Researcher: The target is the peroxide-responsive repressor PerR from Eremococcus coleocola: MTQAKTQEKVQEIVKDLKSKYPKFRITEPRKAILTYMIDTDRHPTAEEIYQYLKQDFKSISLATIYNSLHFLVEAGYLYELTQAGSGTRYDFVGDRHYHMICKRCGRVDDFYYHDIHVINQAAMDQTGYQIQQTKIELYGLCPQCQQDLAEQERDA

The starting design is a 63-residue minibinder: DVYERLRAEIRRLFANNDDGFFEGFGEIDDALDNGEISEDEAEDLFDYLFELARKRRERERRQ

Backbone model:
Amino acid sequence: MTQAKTQEKVQEIVKDLKSKYPKFRITEPRKAILTYMIDTDRHPTAEEIYQYLKQDFKSISLATIYNSLHFLVEAGYLYELTQAGSGTRYDFVGDRHYHMICKRCGRVDDFYYHDIHVINQAAMDQTGYQIQQTKIELYGLCPQCQQDLAEQERDA
Amino acid sequence: DVYERLRAEIRRLFANNDDGFFEGFGEIDDALDNGEISEDEAEDLFDYLFELARKRRERERRQ
């Protein structure tokens, strides 16, 4: 949303990290990874994050990016999104959003739905599981791929 | 040497508690920042740490 709201969320998470995981250093590159992930509406790979950040952090390595991302996934601040042929993508754990994945081009978009508790409650009622985490991924064709295929059929 | 001590310590941390991932991560981080291990050594230790975490999650799913 805004830079001020992004920085407010970053500060909140940094405080939480320092409290829960005092041995995880909040270095400037790691703070920049978190800031980027909160602010972006994309679902980048580790390589894409590296290309973005290396301009500002010349000594940063891809290994540092990868290890920081894995920490944040294990700590519950990021999702890993795995898709054949596209490699692992990462997303910030935010309220009430899901991932739309195009099977043709691999594009990942957000879908927001405010009433996820209905799905979780139904699952608990049917299975008796205590839900600890919910990840929802929907696979289909993005609008651009739908248009491209329609154009191919007209031109055939 | 520092690399070998860290590798053994990471294994010990996972054997002793569920917080072993986060403690192990911090120890690798500190050793790298202090110059006690190389970047290649740190990468290997992180891979080992992530492997241990993955195996723990697999055991927990089976229970």
């Amino acid at each position: 949303m805004t830079q001020a709201k992004t920085q407010e969320k970053v500060q909140e998470i940094v405080k939480d990290l320092k409290s829960k995981y005092p041995k995880f250093r909040i270095t400037e590159p790691r703070k920049a990874i978190l800031t980027y992930m909160i602010d972006t509406d994309r679902h980048p790979t580790a390589e894409e994050i590296y290309q973005y950040l290396k301009q500002d952090f010349k000594s940063i390595s891809l290994a540092t990016i990868y290890n920081s991302l894995h920490f944040l996934v294990e700590a519950g601040y990021l999702y890993e999104l795995t898709q054949a042929g596209s490699g692992t993508r990462y997303d910030f754990v935010g309220d009430r959003h899901y991932h739309m994945i195009c099977k043709r081009c691999g594009r990942v978009d957000d879908f927001y739905y405010h009433d996820i508790h209905v799905i979780n409650q139904a699952a608990m009622d049917q299975t008796g599981y205590q839900i600890q985490q919910t990840k929802i991924e929907l696979y289909g064709l993005c609008p651009q791929c739908q248009q491209d295929l329609a154009e191919q059929e007209r031109d055939a | 040497d520092v690399y070998e001590r860290l590798r053994a310590e990471i294994r010990r941390l996972f054997a002793n508690n569920d917080d072993g991932f986060f403690e192990g991560f911090g120890e690798i981080d500190d050793a790298l920042d202090n110059g006690e291990i190389s970047e290649d050594e740190a990468e290997d230790l992180f891979d080992y740490l992530f492997e241990l975490a993955r195996k723990r999650r697999e055991r927990e799913r089976r229970q």

Where do they meet?

Modeller: The binder's second and third helices place F21, F22, F25, F46 and F50 on a largely aromatic patch around target F24, N67, H70 and F71. Salt bridges to target R25, R30 and E74 border it. All structures and outcomes here are computed, not measured.

Researcher: What do E23H and D30N do in the first round?

Modeller: The modelled interface deteriorates. In helix 2, E23 only grazes target K23, while D30 pairs with target R25. The variant has no reliable pose, but removing negative charge beside these basic residues may hurt.

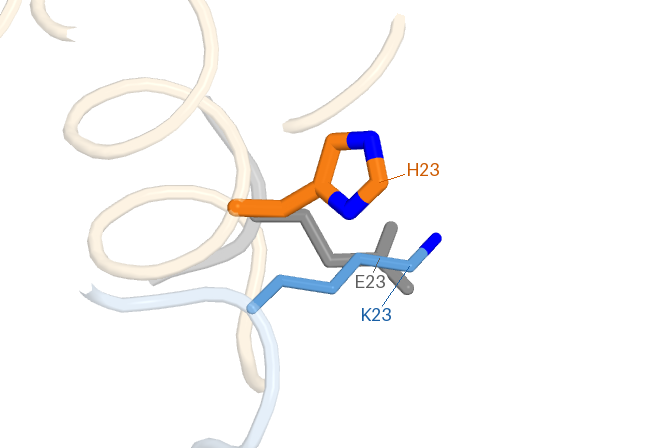
E23H near target K23, with the old side chain gray, the new one orange and target residues blue. Only one of the repeated predictions is pictured each time, with dashes for its possible hydrogen bonds; some don't hold up in repeat predictions, and the text doesn't count them.

Researcher: And F25S with D29E?

Modeller: The modelled interface deteriorates sharply. F25 normally rests against target F24, N67 and F71, and D29 pairs with target R30. The new placement is uncertain, though a small polar serine seems a poor substitute for that ring.

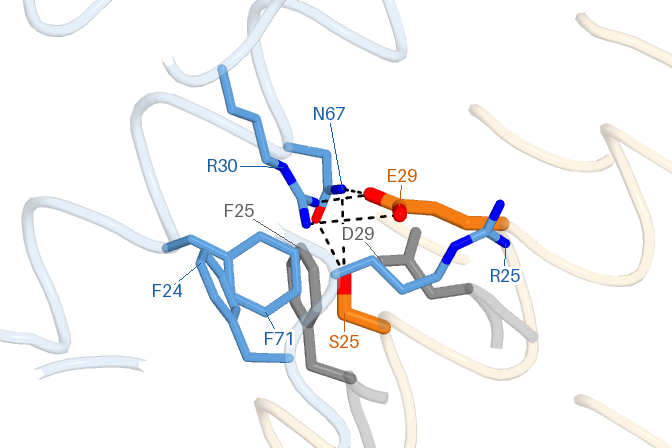
F25S and D29E with target F24, R25, R30, N67 and F71.

Researcher: What about F22N and F25Q?

Modeller: Again the modelled interface deteriorates greatly, leaving no dependable pose. F22 contacts target Y21, F71, E74 and A75, so two amides probably strip away much of helix 2's hydrophobic packing.

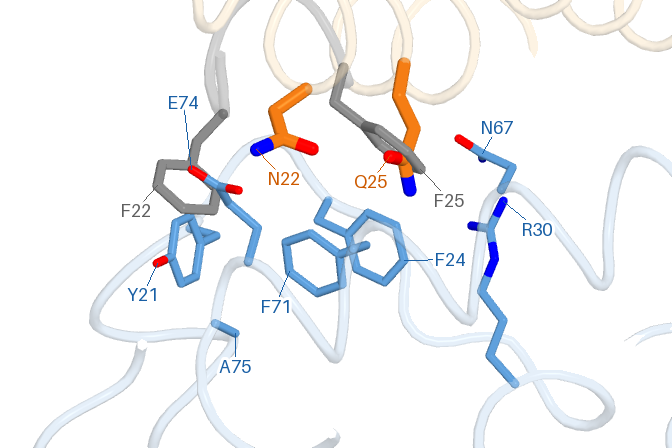
F22N and F25Q among target Y21, F24, F71 and A75.

Researcher: How do F25Y and R57K fare?

Modeller: They bring a large deterioration in the modelled interface. Tyrosine adds a hydroxyl to a packed ring, and lysine shortens the helix 3 residue that pairs with target E74. Without a trustworthy pose, either could be responsible.

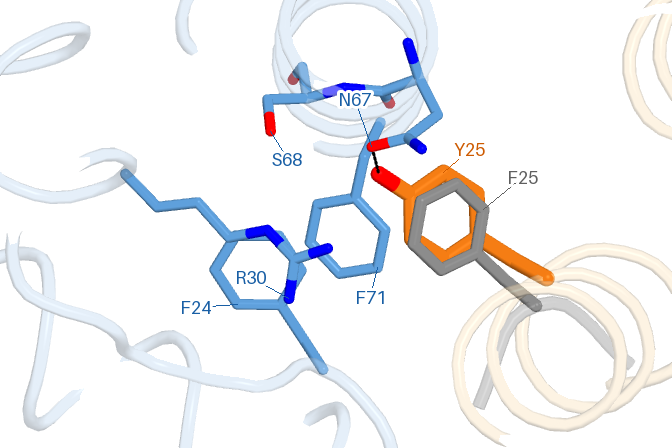
F25Y with target F24, R30, N67, S68 and F71.

Researcher: What follows from F21Y and F50Y?

Modeller: The modelled interface improves, making this the running best. Binder Y21 keeps the packing against target F71 and E74 and adds a hydrogen bond to the F71 backbone. In helix 3, Y50 stays on target H70, gives up Y66 and N67, and hydrogen-bonds to E80. Both hydroxyls thus find partners, which may explain the gain. Binder F25 also reaches target R30, and binder R54 pairs with target E80.

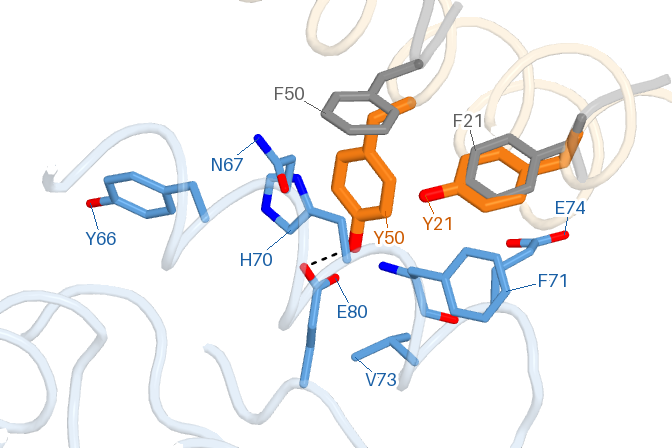
F21Y and F50Y with target H70, F71, E74 and E80.

Researcher: On that design, what do D30F and E43Y do?

Modeller: The modelled interface deteriorates. Y43 touches target A63 as the glutamate does, but F30 loses the salt bridge to target R25 and finds no lasting contact. Binder R54 also parts from target E80, so lost charge pairing is a plausible cause.

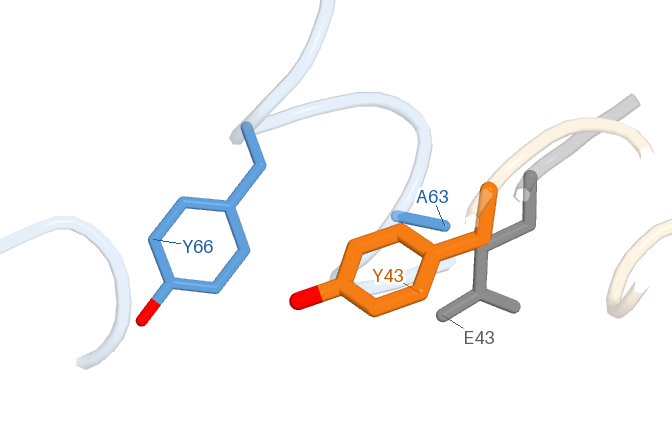
E43Y beside target A63 and Y66.

Researcher: And F25Y alone?

Modeller: With that swap, the modelled interface deteriorates. Tyrosine keeps target F24, N67 and F71 and gains hydrogen bonds to N67, including its backbone. However, packing on target R30 goes, as does binder R54's bridge to target E80. The new bonds apparently do not repay the cost of accommodating a hydroxyl.

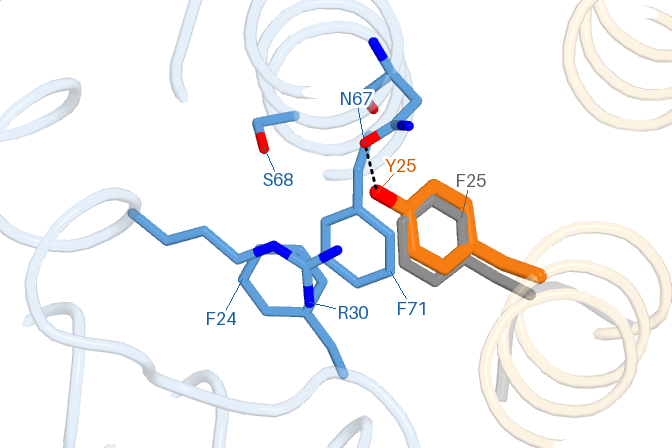
F25Y among target F24, R30, N67, S68 and F71.

Researcher: What happens with F25L and R54H?

Modeller: The modelled interface deteriorates badly, and no pose is convincing. Leucine is hydrophobic but lacks a flat ring to set against target F24 and F71, while histidine is unlikely to keep the salt bridge to target E80. Both may contribute.

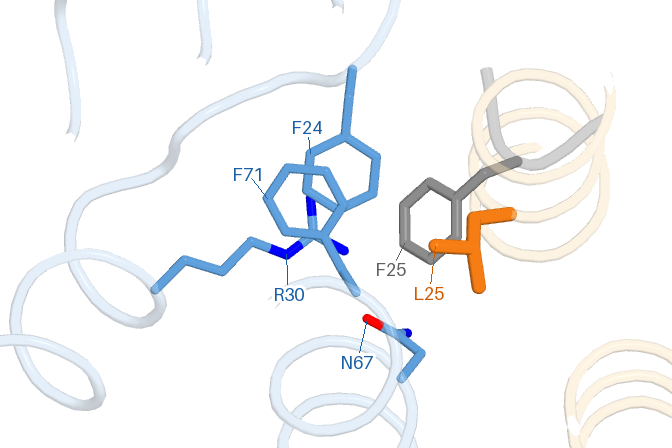
F25L with target F24, R30, N67 and F71.

Researcher: And the round with F25D and A53V?

Modeller: A steep deterioration of the modelled interface follows. A53, in helix 3, only brushes target E74. The variant cannot be placed reliably, but a charge in F25's aromatic surroundings is probably costly.

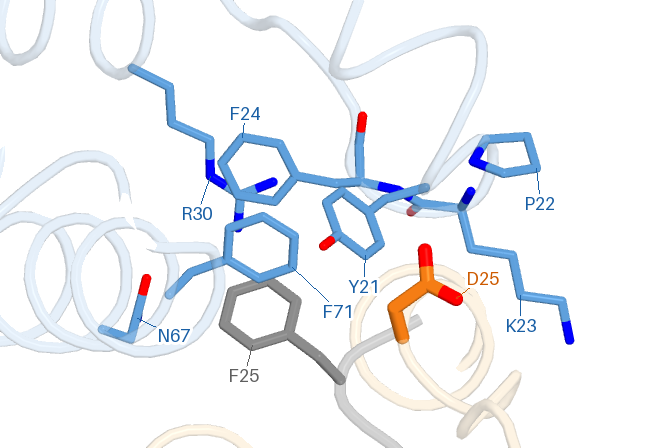
F25D laid onto the earlier design's pose, with target F24, R30, N67 and F71.

Researcher: What about G20A and L32Q?

Modeller: The modelled interface improves, and both swaps join the running best. Neither helix 2 position has a persistent target contact before or after, so contacts do not explain it. Alanine may steady the helix, but that is conjecture.

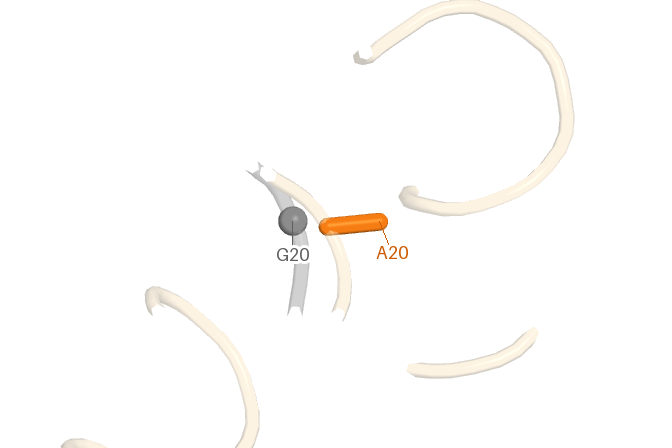
G20A, with no target residue close enough to draw.

Researcher: What does the reversal Y50F do?

Modeller: The modelled interface deteriorates markedly. Y50 now lies against target H70, E74 and E80 and hydrogen-bonds to E80, whereas phenylalanine retains only H70. This swap isolates the hydroxyl, which seems to anchor the ring.

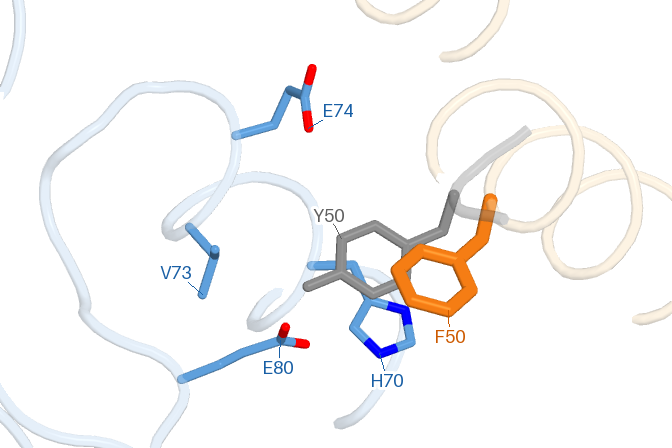
Y50F with target H70, V73, E74 and E80.

Researcher: And Y21F with A53G in the binder?

Modeller: Here too the modelled interface deteriorates greatly. The ring still meets target F71 and E74 but loses its backbone hydrogen bond, while position 53 skims target E74 either way. The missing bond may be the cause, or glycine may loosen helix 3.

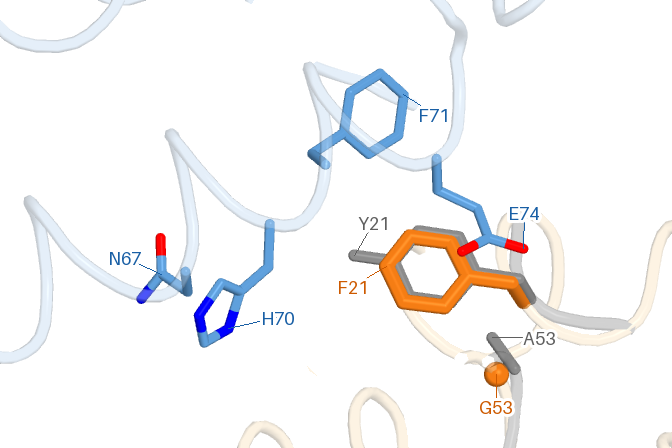
Y21F and A53G with target N67, H70, F71 and E74.

Researcher: How do F22M and R54Q turn out?

Modeller: The modelled interface deteriorates. Methionine reaches the same target residues as F22, perhaps less snugly. Q54 drops what is by now a faint contact with target E80, and binder D29 loses its packing and salt bridge with target R25. The two swaps' effects cannot be separated.

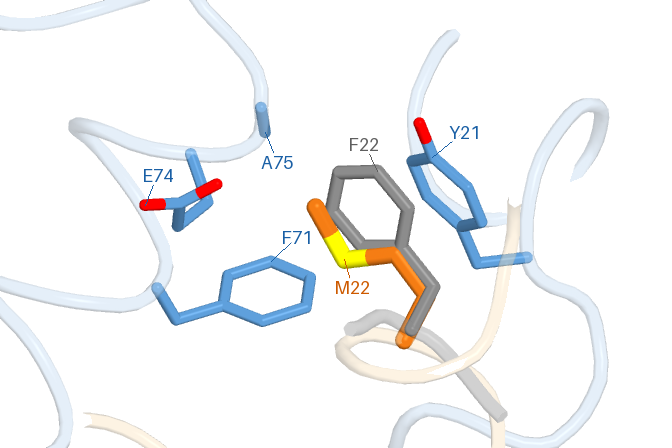
F22M among target Y21, F71, E74 and A75.

Researcher: What about D29Y?

Modeller: It makes the modelled interface deteriorate. Aspartate pairs with both target R25 and R30, whereas tyrosine merely leans on R25. Binder F25 also loses target R30. The two arginines appear to favor a negative charge here.

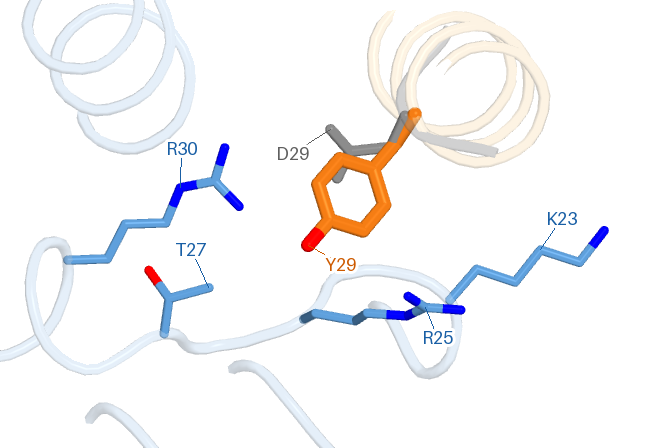
D29Y with target K23, R25, T27 and R30.

Researcher: And the binder swaps Y21L and D33Q?

Modeller: The modelled interface deteriorates severely, with no credible pose. Leucine cannot supply tyrosine's hydrogen bond to target F71, and neutral glutamine cannot replace D33's salt bridge to target R25. Either loss could matter.

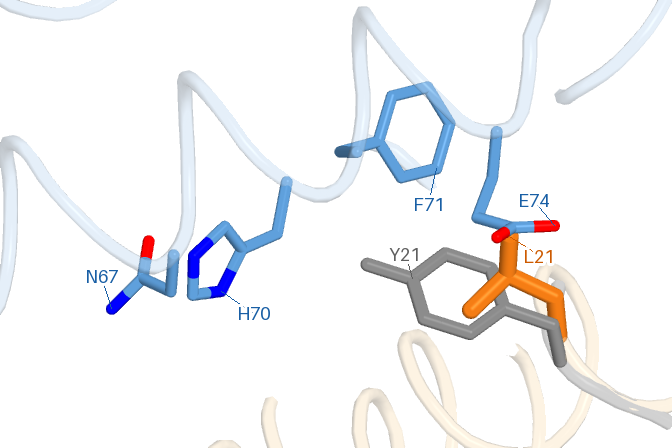
Y21L laid onto the earlier design's pose, with target N67, H70, F71 and E74.

Researcher: What does G26F do?

Modeller: The modelled interface improves, giving a new running best. Glycine in helix 2 scarcely reaches target K23, while phenylalanine nestles against target Y21, K23, F24 and F71. It seems to fill unused space on the aromatic patch, outweighing binder D29's lost packing on target R25.

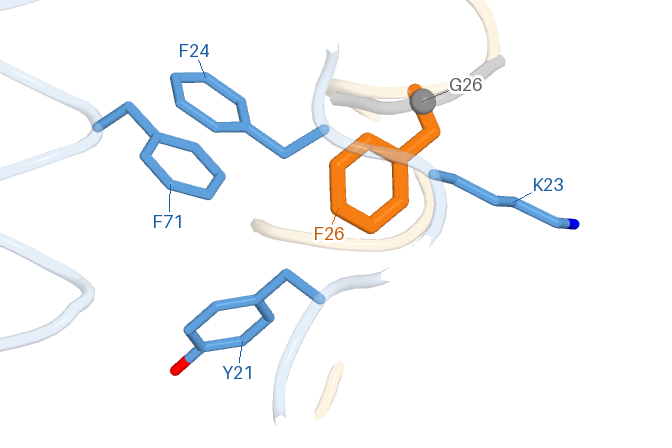
G26F among target Y21, K23, F24 and F71.

Researcher: How does D29T fare?

Modeller: The modelled interface deteriorates. D29 has salt bridges to target R25 and R30 and a backbone hydrogen bond with R25, but threonine hardly reaches R30. Binder F25 and D33 lose packing too, suggesting that the aspartate helps seat this stretch of helix.

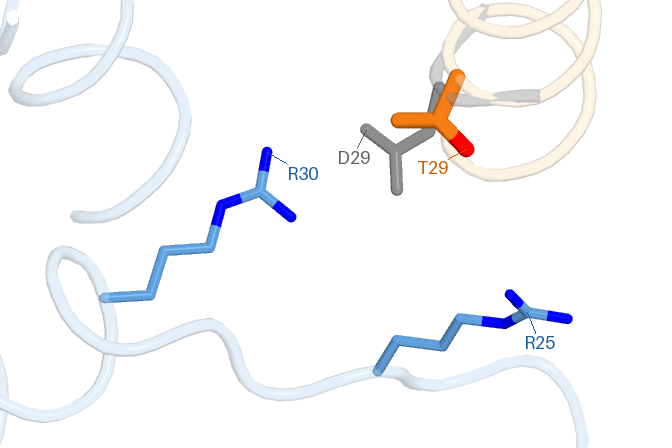
D29T beside target R25 and R30.

Researcher: And D18P with D30E?

Modeller: The modelled interface is essentially unchanged, and the running best stays. Neither loop position 18 nor, in this design, helix position 30 holds a target contact before or after, which fits that result.

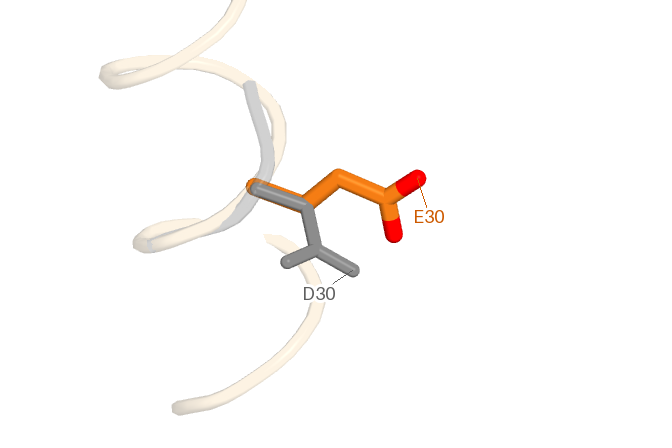
D30E, with no target residue near enough to draw.

Researcher: Which design is best overall?

Modeller: The one carrying G20A, F21Y, G26F, L32Q and F50Y, whose interface is confidently predicted and far better than at the start: DVYERLRAEIRRLFANNDDAYFEGFFEIDDAQDNGEISEDEAEDLFDYLYELARKRRERERRQ

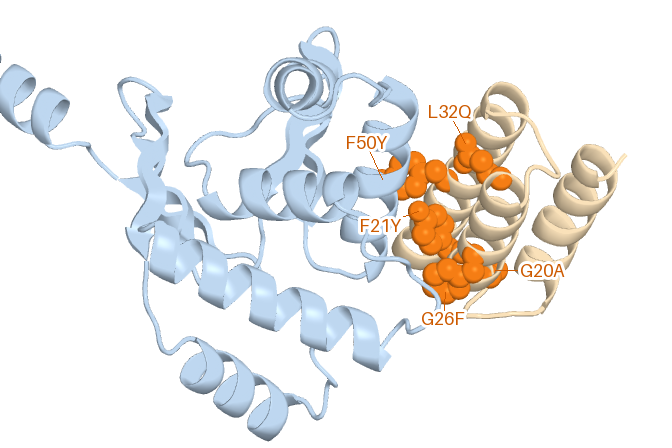
The whole final complex, with the target pale blue, the binder pale orange and side chains that differ from the start as orange spheres.

Researcher: So what does this target want from a binder?

Modeller: The predictions favor an aromatic face on helix 2, with phenylalanines at binder positions 22, 25 and 26 covering target Y21, F24 and F71. They favor tyrosine at binder positions 21 and 50, where hydroxyls reach the target's F71 backbone and E80, and aspartate at 29, facing target R25 and R30. Single swaps support the choices at 25, 26, 29 and 50, while the evidence for 21 and 22 comes from paired swaps. Binder D33, E43, F46 and R57 complete the rim, against target R25, A63, N67 and E74 respectively.

The predictions argue against removing either tyrosine's hydroxyl, neutralizing D29 or replacing F25, where even a tyrosine that gains hydrogen bonds fares worse.